# Shaping a minibinder for a Moraxella DUF4124 protein

The target is a DUF4124 domain-containing protein from Moraxella.

Target sequence: MQHTSDNTNLNANLNTKQIANKLLVAILCVVSFGAGYYAHQSRQINACEAKGQVAHIEGSVVECVDK

Starting binder: DEDDELIVANAKAAIGIIAHVVEDVLRQKRRQPGPQGEEQAKAIAGFARLILSLIEYIVDRFGPERARREVREKIEPVRRLISEL

Predicted complex (target, then binder):
Amino acid sequence: MQHTSDNTNLNANLNTKQIANKLLVAILCVVSFGAGYYAHQSRQINACEAKGQVAHIEGSVVECVDK
Amino acid sequence: DEDDELIVANAKAAIGIIAHVVEDVLRQKRRQPGPQGEEQAKAIAGFARLILSLIEYIVDRFGPERARREVREKIEPVRRLISEL
């Protein structure tokens, strides 16, 4: 059995770069979700202000109210 | 080499999304100044700084030198944009 030594060194180097890519993909997912949430909330706030009203945020819901 | 390409592509994609959000927040803040915009800009600035630091750290620790340089060159202008928030 002559397979144990070579695989250990190659796997360590490959796993390091694969781990980095996995982490970056996870970060990309988090950033994409956050960007979507921001765009949704910003669009609702802008719509209220375009009408001359004030955006009122209750939890996750944005309501337009006078003054 | 292929792993290097993936590291750079994934980092650039994340940085690009952050840059787009920061640019949009800056534009909104300048067009419609107010306390709601200030609070939103502050939250996004903190989030963006945190995520950019994580990307830079991961690339610095786990990526090749070429990826480190490319990612830092992409991050620098975005950090400047965040400082304007």

Every structure and outcome here comes from computational prediction, with no affinity measured.

## Gly37→Arg and Ala67→Val

Problem: Neither Gly37, in the binder's second helix, nor Ala67, in its third, holds a steady target contact. What do these replacements do?

Solution: The pair is expected to enhance affinity greatly and becomes the working design. Arg37 hydrogen-bonds to target Ser42 and Asn46, lies against Ile45 and forms a salt bridge with Glu49. Val67 stays off the interface, so arginine's long polar reach is the likelier cause, though the two are not separated.

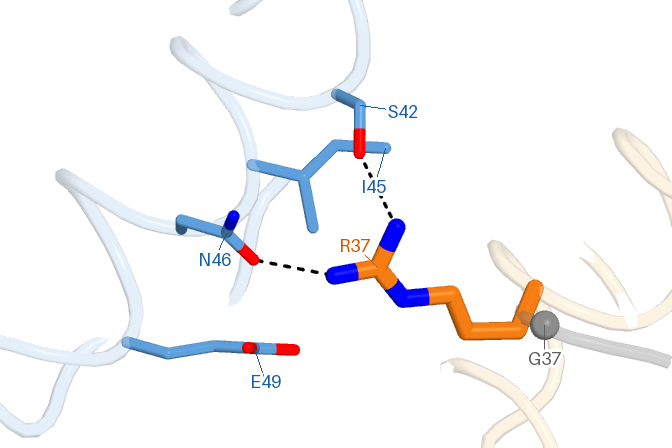
Gly37→Arg beside target Ser42, Ile45, Asn46 and Glu49, with the old side chain gray, the new orange and target residues blue. Each close-up shows one of several predicted models, with close polar atoms joined by dashes; some don't hold up in repeat predictions, and the text doesn't count them.

## Gln36→Ala

Problem: Binder Gln36 rests on target Ile57. What happens when it shrinks?

Solution: A large gain in affinity is expected, and Ala36 joins the working design. It nestles among target Ile45, Ala55 and Ile57, while binder Pro35 reaches target Val54 and His56, and binder Glu39 reaches Ile57. A small side chain probably lets the second helix settle against the target's strand.

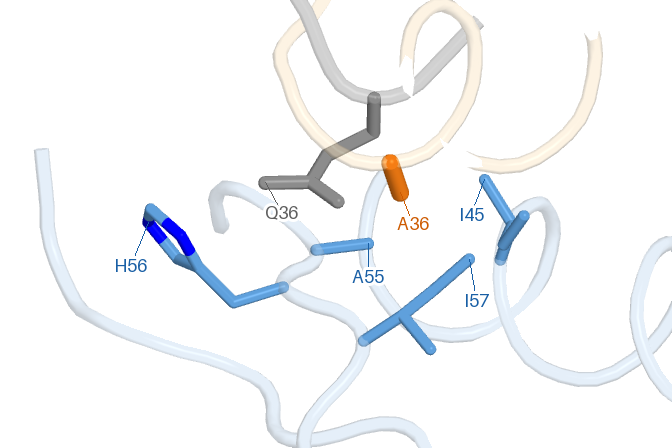
Gln36→Ala with target Ile45, Ala55, His56 and Ile57.

## Asp1→Asn, Asp3→Glu and Pro35→Glu

Problem: Binder Asp1 forms a salt bridge with target Lys17, Asp3 leans on that lysine, and Pro35 meets target Val54 and His56. How does replacing all three fare?

Solution: The set is predicted to be neutral and is not kept. Asn1 loses the salt bridge and Glu35 only grazes His56, but Glu3 hydrogen-bonds to target Asn21. Gains and losses may cancel.

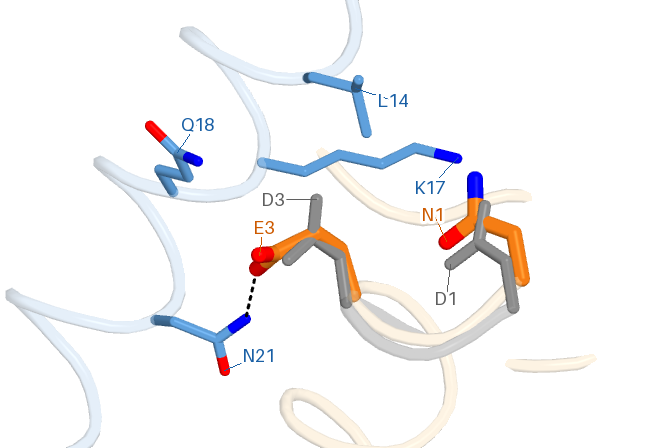
Asp3→Glu and Asp1→Asn near target Lys17, Gln18 and Asn21.

## Asp3→Met, Gln40→Leu and Ile55→Trp

Problem: Binder Asp3 touches target Lys17, Gln40 lies against Tyr38 and hydrogen-bonds to Gln41, and Ile55 meets Leu24 and Ile27. What comes of these hydrophobic replacements?

Solution: They are predicted to be strongly deleterious and are dropped. Met3 spreads onto target Gln18 and Asn21, Trp55 keeps the same partners, and Leu40 cannot make the side-chain bond to Gln41. That loss or tryptophan's bulk could be responsible.

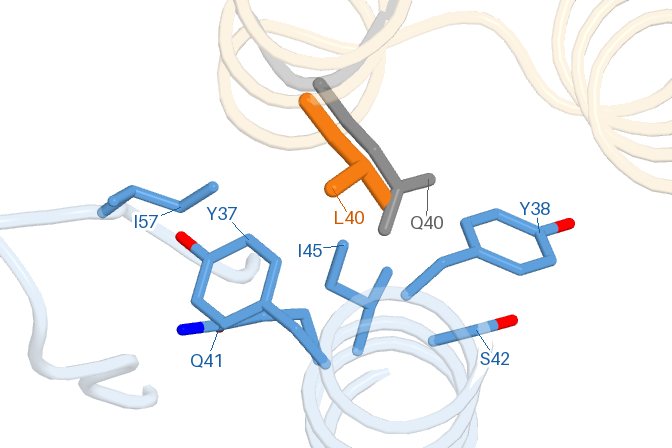
Gln40→Leu among target Tyr38, Gln41, Ser42 and Ile45.

## Arg37→Val

Problem: Binder Arg37 hydrogen-bonds to target Ser42 and Asn46 and lies along Ile45. What does valine do here?

Solution: It is expected to reduce affinity, so arginine stays. Val37 merely brushes Ile45, and is apparently too short and nonpolar to serve this polar patch.

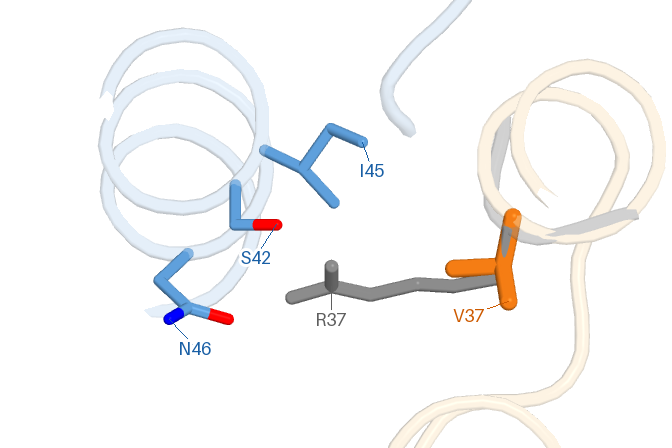
Arg37→Val beside target Ser42, Ile45 and Asn46.

## Ala11→Arg, Val21→Ile and Leu54→Phe

Problem: Binder Ala11 contacts target Leu24, Val21 contacts Ala35 and Tyr38, and Leu54 skims Ile27. What follows from enlarging all three?

Solution: Predicted affinity falls sharply, and the working design stands. Ile21 and Phe54 match the old contacts, while Arg11 leaves Leu24 and binder Ala14 loses target Leu28. A long, charged residue may unsettle this hydrophobic stretch, but its effect is not isolated.

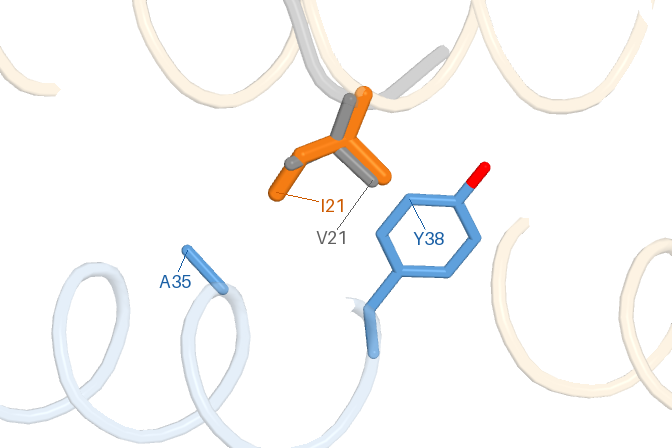
Val21→Ile with target Ala35 and Tyr38.

## Val8→Ala

Problem: Val8, in the binder's first helix, has no lasting target contact. Does trimming it matter?

Solution: The replacement is predicted to be neutral and is set aside. Ala8 also stays clear of the target, which likely explains the indifference.

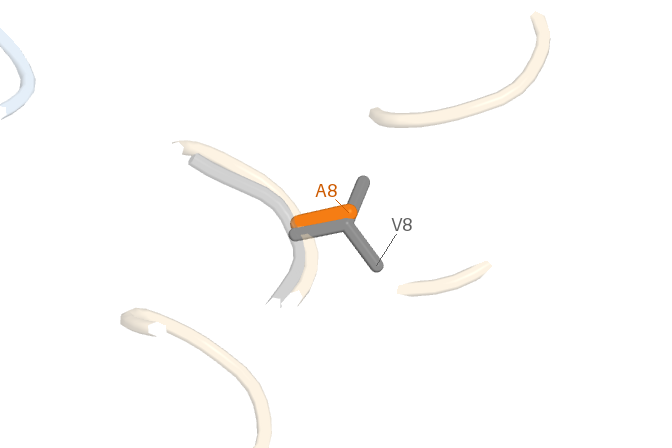
Val8→Ala, with no target residue near enough to draw.

## Ile18→Met, Phe47→Leu and Phe62→Leu

Problem: Binder Ile18 touches target Val31, Phe47 covers Val30 and Val31, and Phe62 sits on Thr16 and Ala20. How do these nonpolar exchanges fare?

Solution: Expected affinity is about unchanged, and none is kept. Met18 and Leu62 preserve their contacts, while Leu47 loses its own. Other binder residues around Val31 may cover the gap.

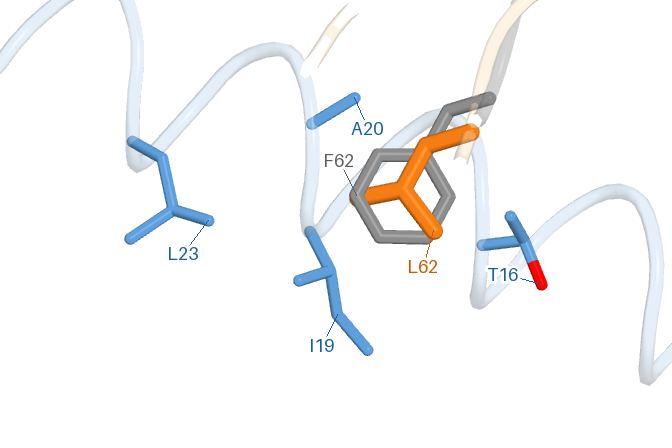
Phe62→Leu near target Thr16, Ile19, Ala20 and Leu23.

## Asp4→Glu

Problem: Binder Asp4 forms a salt bridge with target Lys17. What does a longer acid do?

Solution: Glutamate is predicted to be neutral, so Asp4 remains. Glu4 keeps the bridge and also lies against the lysine, suggesting that either length works.

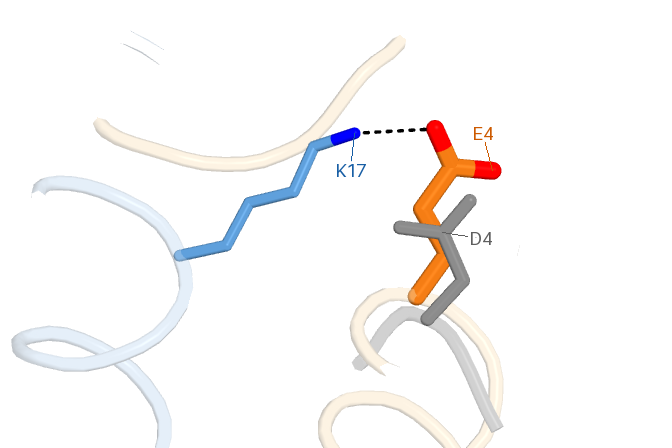
Asp4→Glu beside target Lys17.

## Asp24→Asn, Ile51→Phe and Phe62→Ala

Problem: Binder Asp24 touches and hydrogen-bonds to target Tyr38, Ile51 meets Val31, and Phe62 covers Thr16 and Ala20. What is the combined effect?

Solution: The prediction is neutral, leaving the working design as it is. Asn24 loses the hydrogen bond and Ala62 makes only glancing contact, while Phe51 spans target Ile27, Val30 and Val31. Its wider coverage may offset the losses.

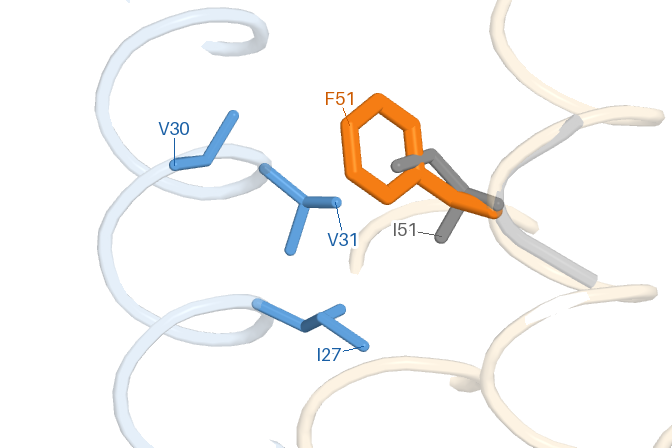
Ile51→Phe with target Ile27, Val30 and Val31.

## Pro35→Arg, Ala36→Gln and Arg37→Gly

Problem: Binder Pro35 and Ala36 lie along target Val54 to Ile57, and Arg37 bonds to Ser42 and Asn46. What happens when all three change?

Solution: This design is expected to reduce affinity severely and is discarded. None of the new residues holds a steady contact, and binder Glu39 loses target Ile57. The start of the second helix seems to lose its anchor, consistent with the earlier results at 36 and 37.

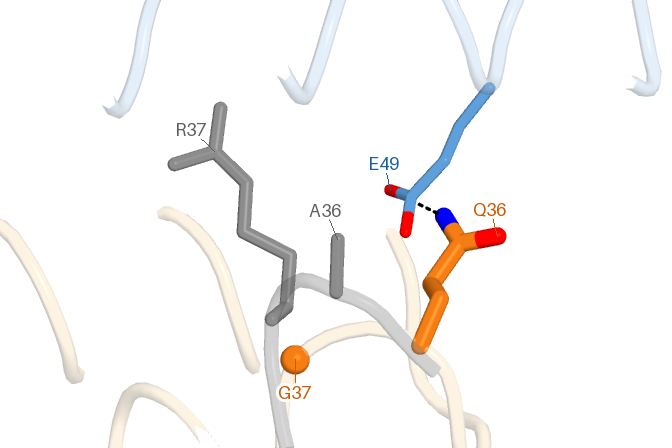
Ala36→Gln and Arg37→Gly near target Glu49, with the old binder overlaid on the new pose.

## Arg31→Gln and Phe62→Asn

Problem: Binder Arg31 grazes target Asn46, and Phe62 rests on Thr16 and Ala20. What do two amides do in their place?

Solution: They are predicted to be neutral and are not adopted. Gln31 makes no steady contact, and Asn62 retains only Ala20. Both positions appear peripheral.

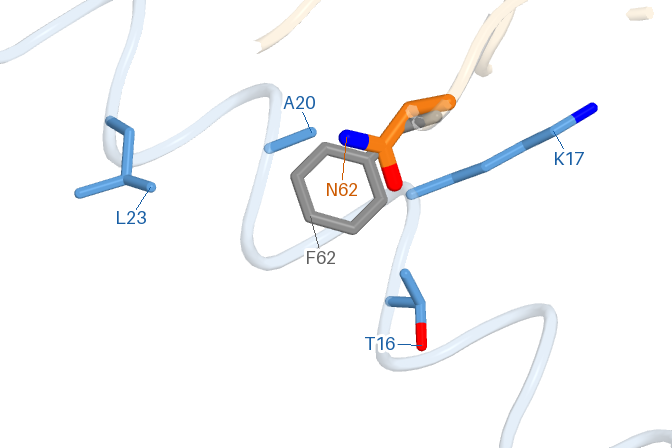
Phe62→Asn near target Thr16, Lys17, Ala20 and Leu23.

## Gln32→Ser, Ala43→Arg and Ile51→Met

Problem: Gln32, in a binder loop, leans on target Glu49, Ala43 has no steady partner, and Ile51 touches target Val31. How does this trio fare?

Solution: It is predicted to be beneficial, and all three enter the working design. Ser32 hydrogen-bonds to Glu49, Arg43 bonds to the backbone of target Gly59, and Met51 keeps Val31. Binder Ala36 also gains contact with target His56 and a backbone hydrogen bond with Ala55. The added bonds plausibly help, though no single replacement can be credited.

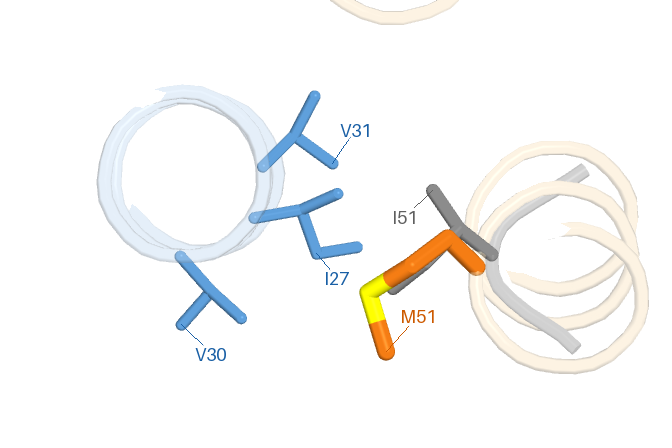
Ile51→Met with target Ile27, Val30 and Val31.

## Asp4→Glu, Arg37→Tyr and Met51→Val

Problem: Binder Asp4 pairs with target Lys17, Arg37 engages Ser42, Ile45 and Asn46, and Met51 touches Val31. What do these replacements bring?

Solution: Together they are expected to reduce affinity, and none is kept. Glu4 and Val51 hold their partners. Tyr37 keeps Ile45 and Asn46 but loses Ser42, and binder Ala36 loses its bond to target Ala55. Since Glu4 alone was neutral earlier, suspicion falls on Tyr37 or Val51.

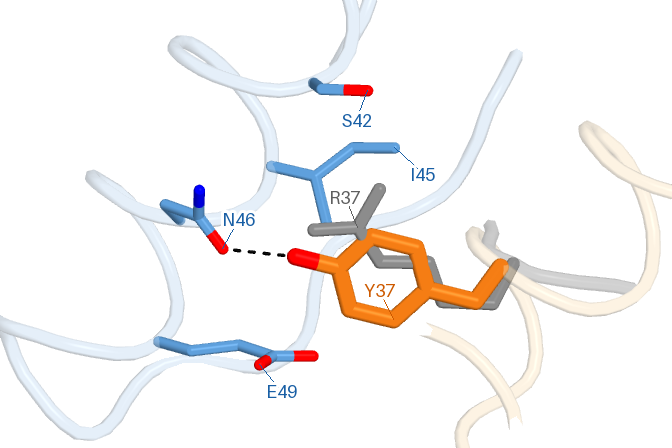
Arg37→Tyr beside target Ser42, Ile45, Asn46 and Glu49.

## Phe47→Trp

Problem: Binder Phe47 covers target Val30 and Val31. What does a bigger ring change?

Solution: Little changes in expected affinity, so Phe47 stays. Trp47 keeps Val31 and trades Val30 for target Gly34, apparently an even exchange.

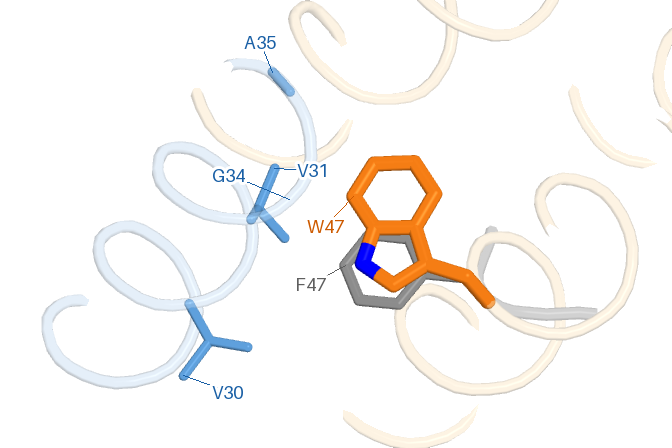
Phe47→Trp with target Val30, Val31, Gly34 and Ala35.

## Gln40→Tyr

Problem: Binder Gln40 lies against target Tyr38 and hydrogen-bonds to Gln41. How does tyrosine compare?

Solution: It is predicted to be strongly deleterious, and Gln40 is retained. Tyr40 touches Tyr38, Gln41 and Ile45 and bonds to Tyr38's backbone. Like Leu40, however, it lacks the bond to Gln41, and binder Pro35 comes away from target Val54 and His56. The ring may prop the helix away from the strand.

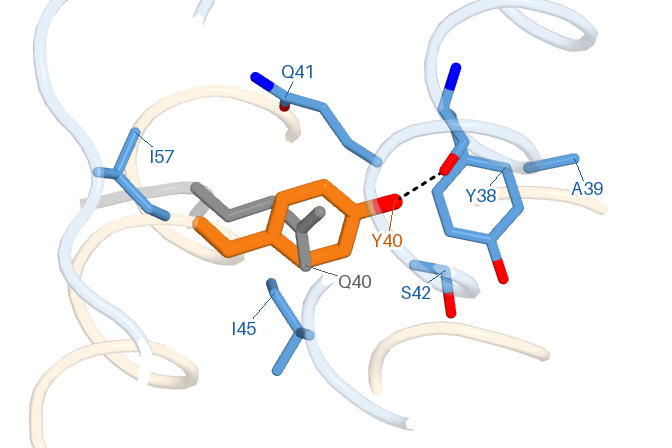
Gln40→Tyr among target Tyr38, Gln41, Ser42, Ile45 and Ile57.

## Leu6→Tyr

Problem: Binder Leu6 only brushes target Asn21. What does an aromatic side chain do here?

Solution: The replacement is predicted to be neutral and is not kept. Tyr6 touches Asn21 just as lightly, so the position probably contributes little.

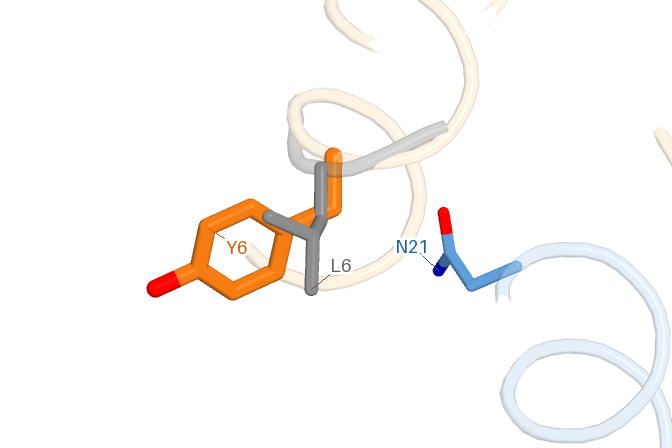
Leu6→Tyr near target Asn21.

## What this target wants

The best design carries Gln32→Ser, Gln36→Ala, Gly37→Arg, Ala43→Arg, Ile51→Met and Ala67→Val. Its interface is confidently modelled, and its predicted affinity is far above the starting binder's.

Final binder: DEDDELIVANAKAAIGIIAHVVEDVLRQKRRSPGPAREEQAKRIAGFARLMLSLIEYIVDRFGPERVRREVREKIEPVRRLISEL

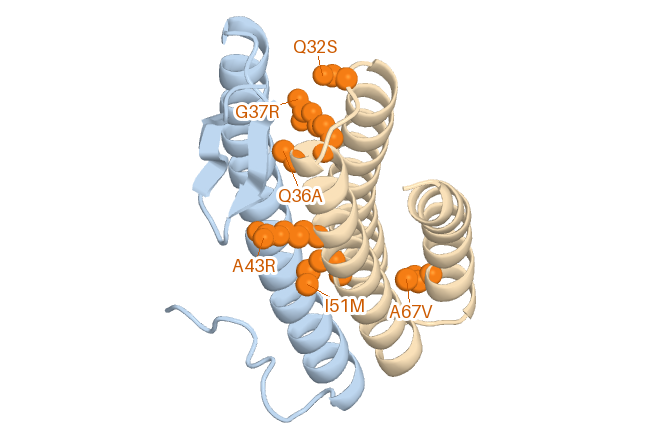
The final complex, with the target pale blue, the binder pale orange and side chains that differ from the start as orange spheres.

The predictions favor a close fit at the start of the binder's second helix. Position 36 does best with a small alanine against target Ile45 and the Ala55 to Ile57 strand. Position 37 suits a long, polar arginine reaching target Ser42 and Asn46, and position 40 suits glutamine bonded to target Gln41. Hydrogen-bond donors at 32 and 43, facing target Glu49 and Gly59, are favored as part of a group.

Along the target's long helix, the models keep nonpolar binder residues at 7, 11, 13, 14, 17, 18, 21, 25, 44, 51, 55 and 58, covering target Ala20 through Tyr38, with binder acids near target Lys17. Binder positions 6, 8, 47 and 62 appear tolerant.

The predictions disfavor glutamine at 36, valine at 37 and tyrosine at 40, even though that tyrosine touches more of the target. Arg11, Tyr37, Leu40 and Trp55 also warrant caution, although each appears only alongside other replacements.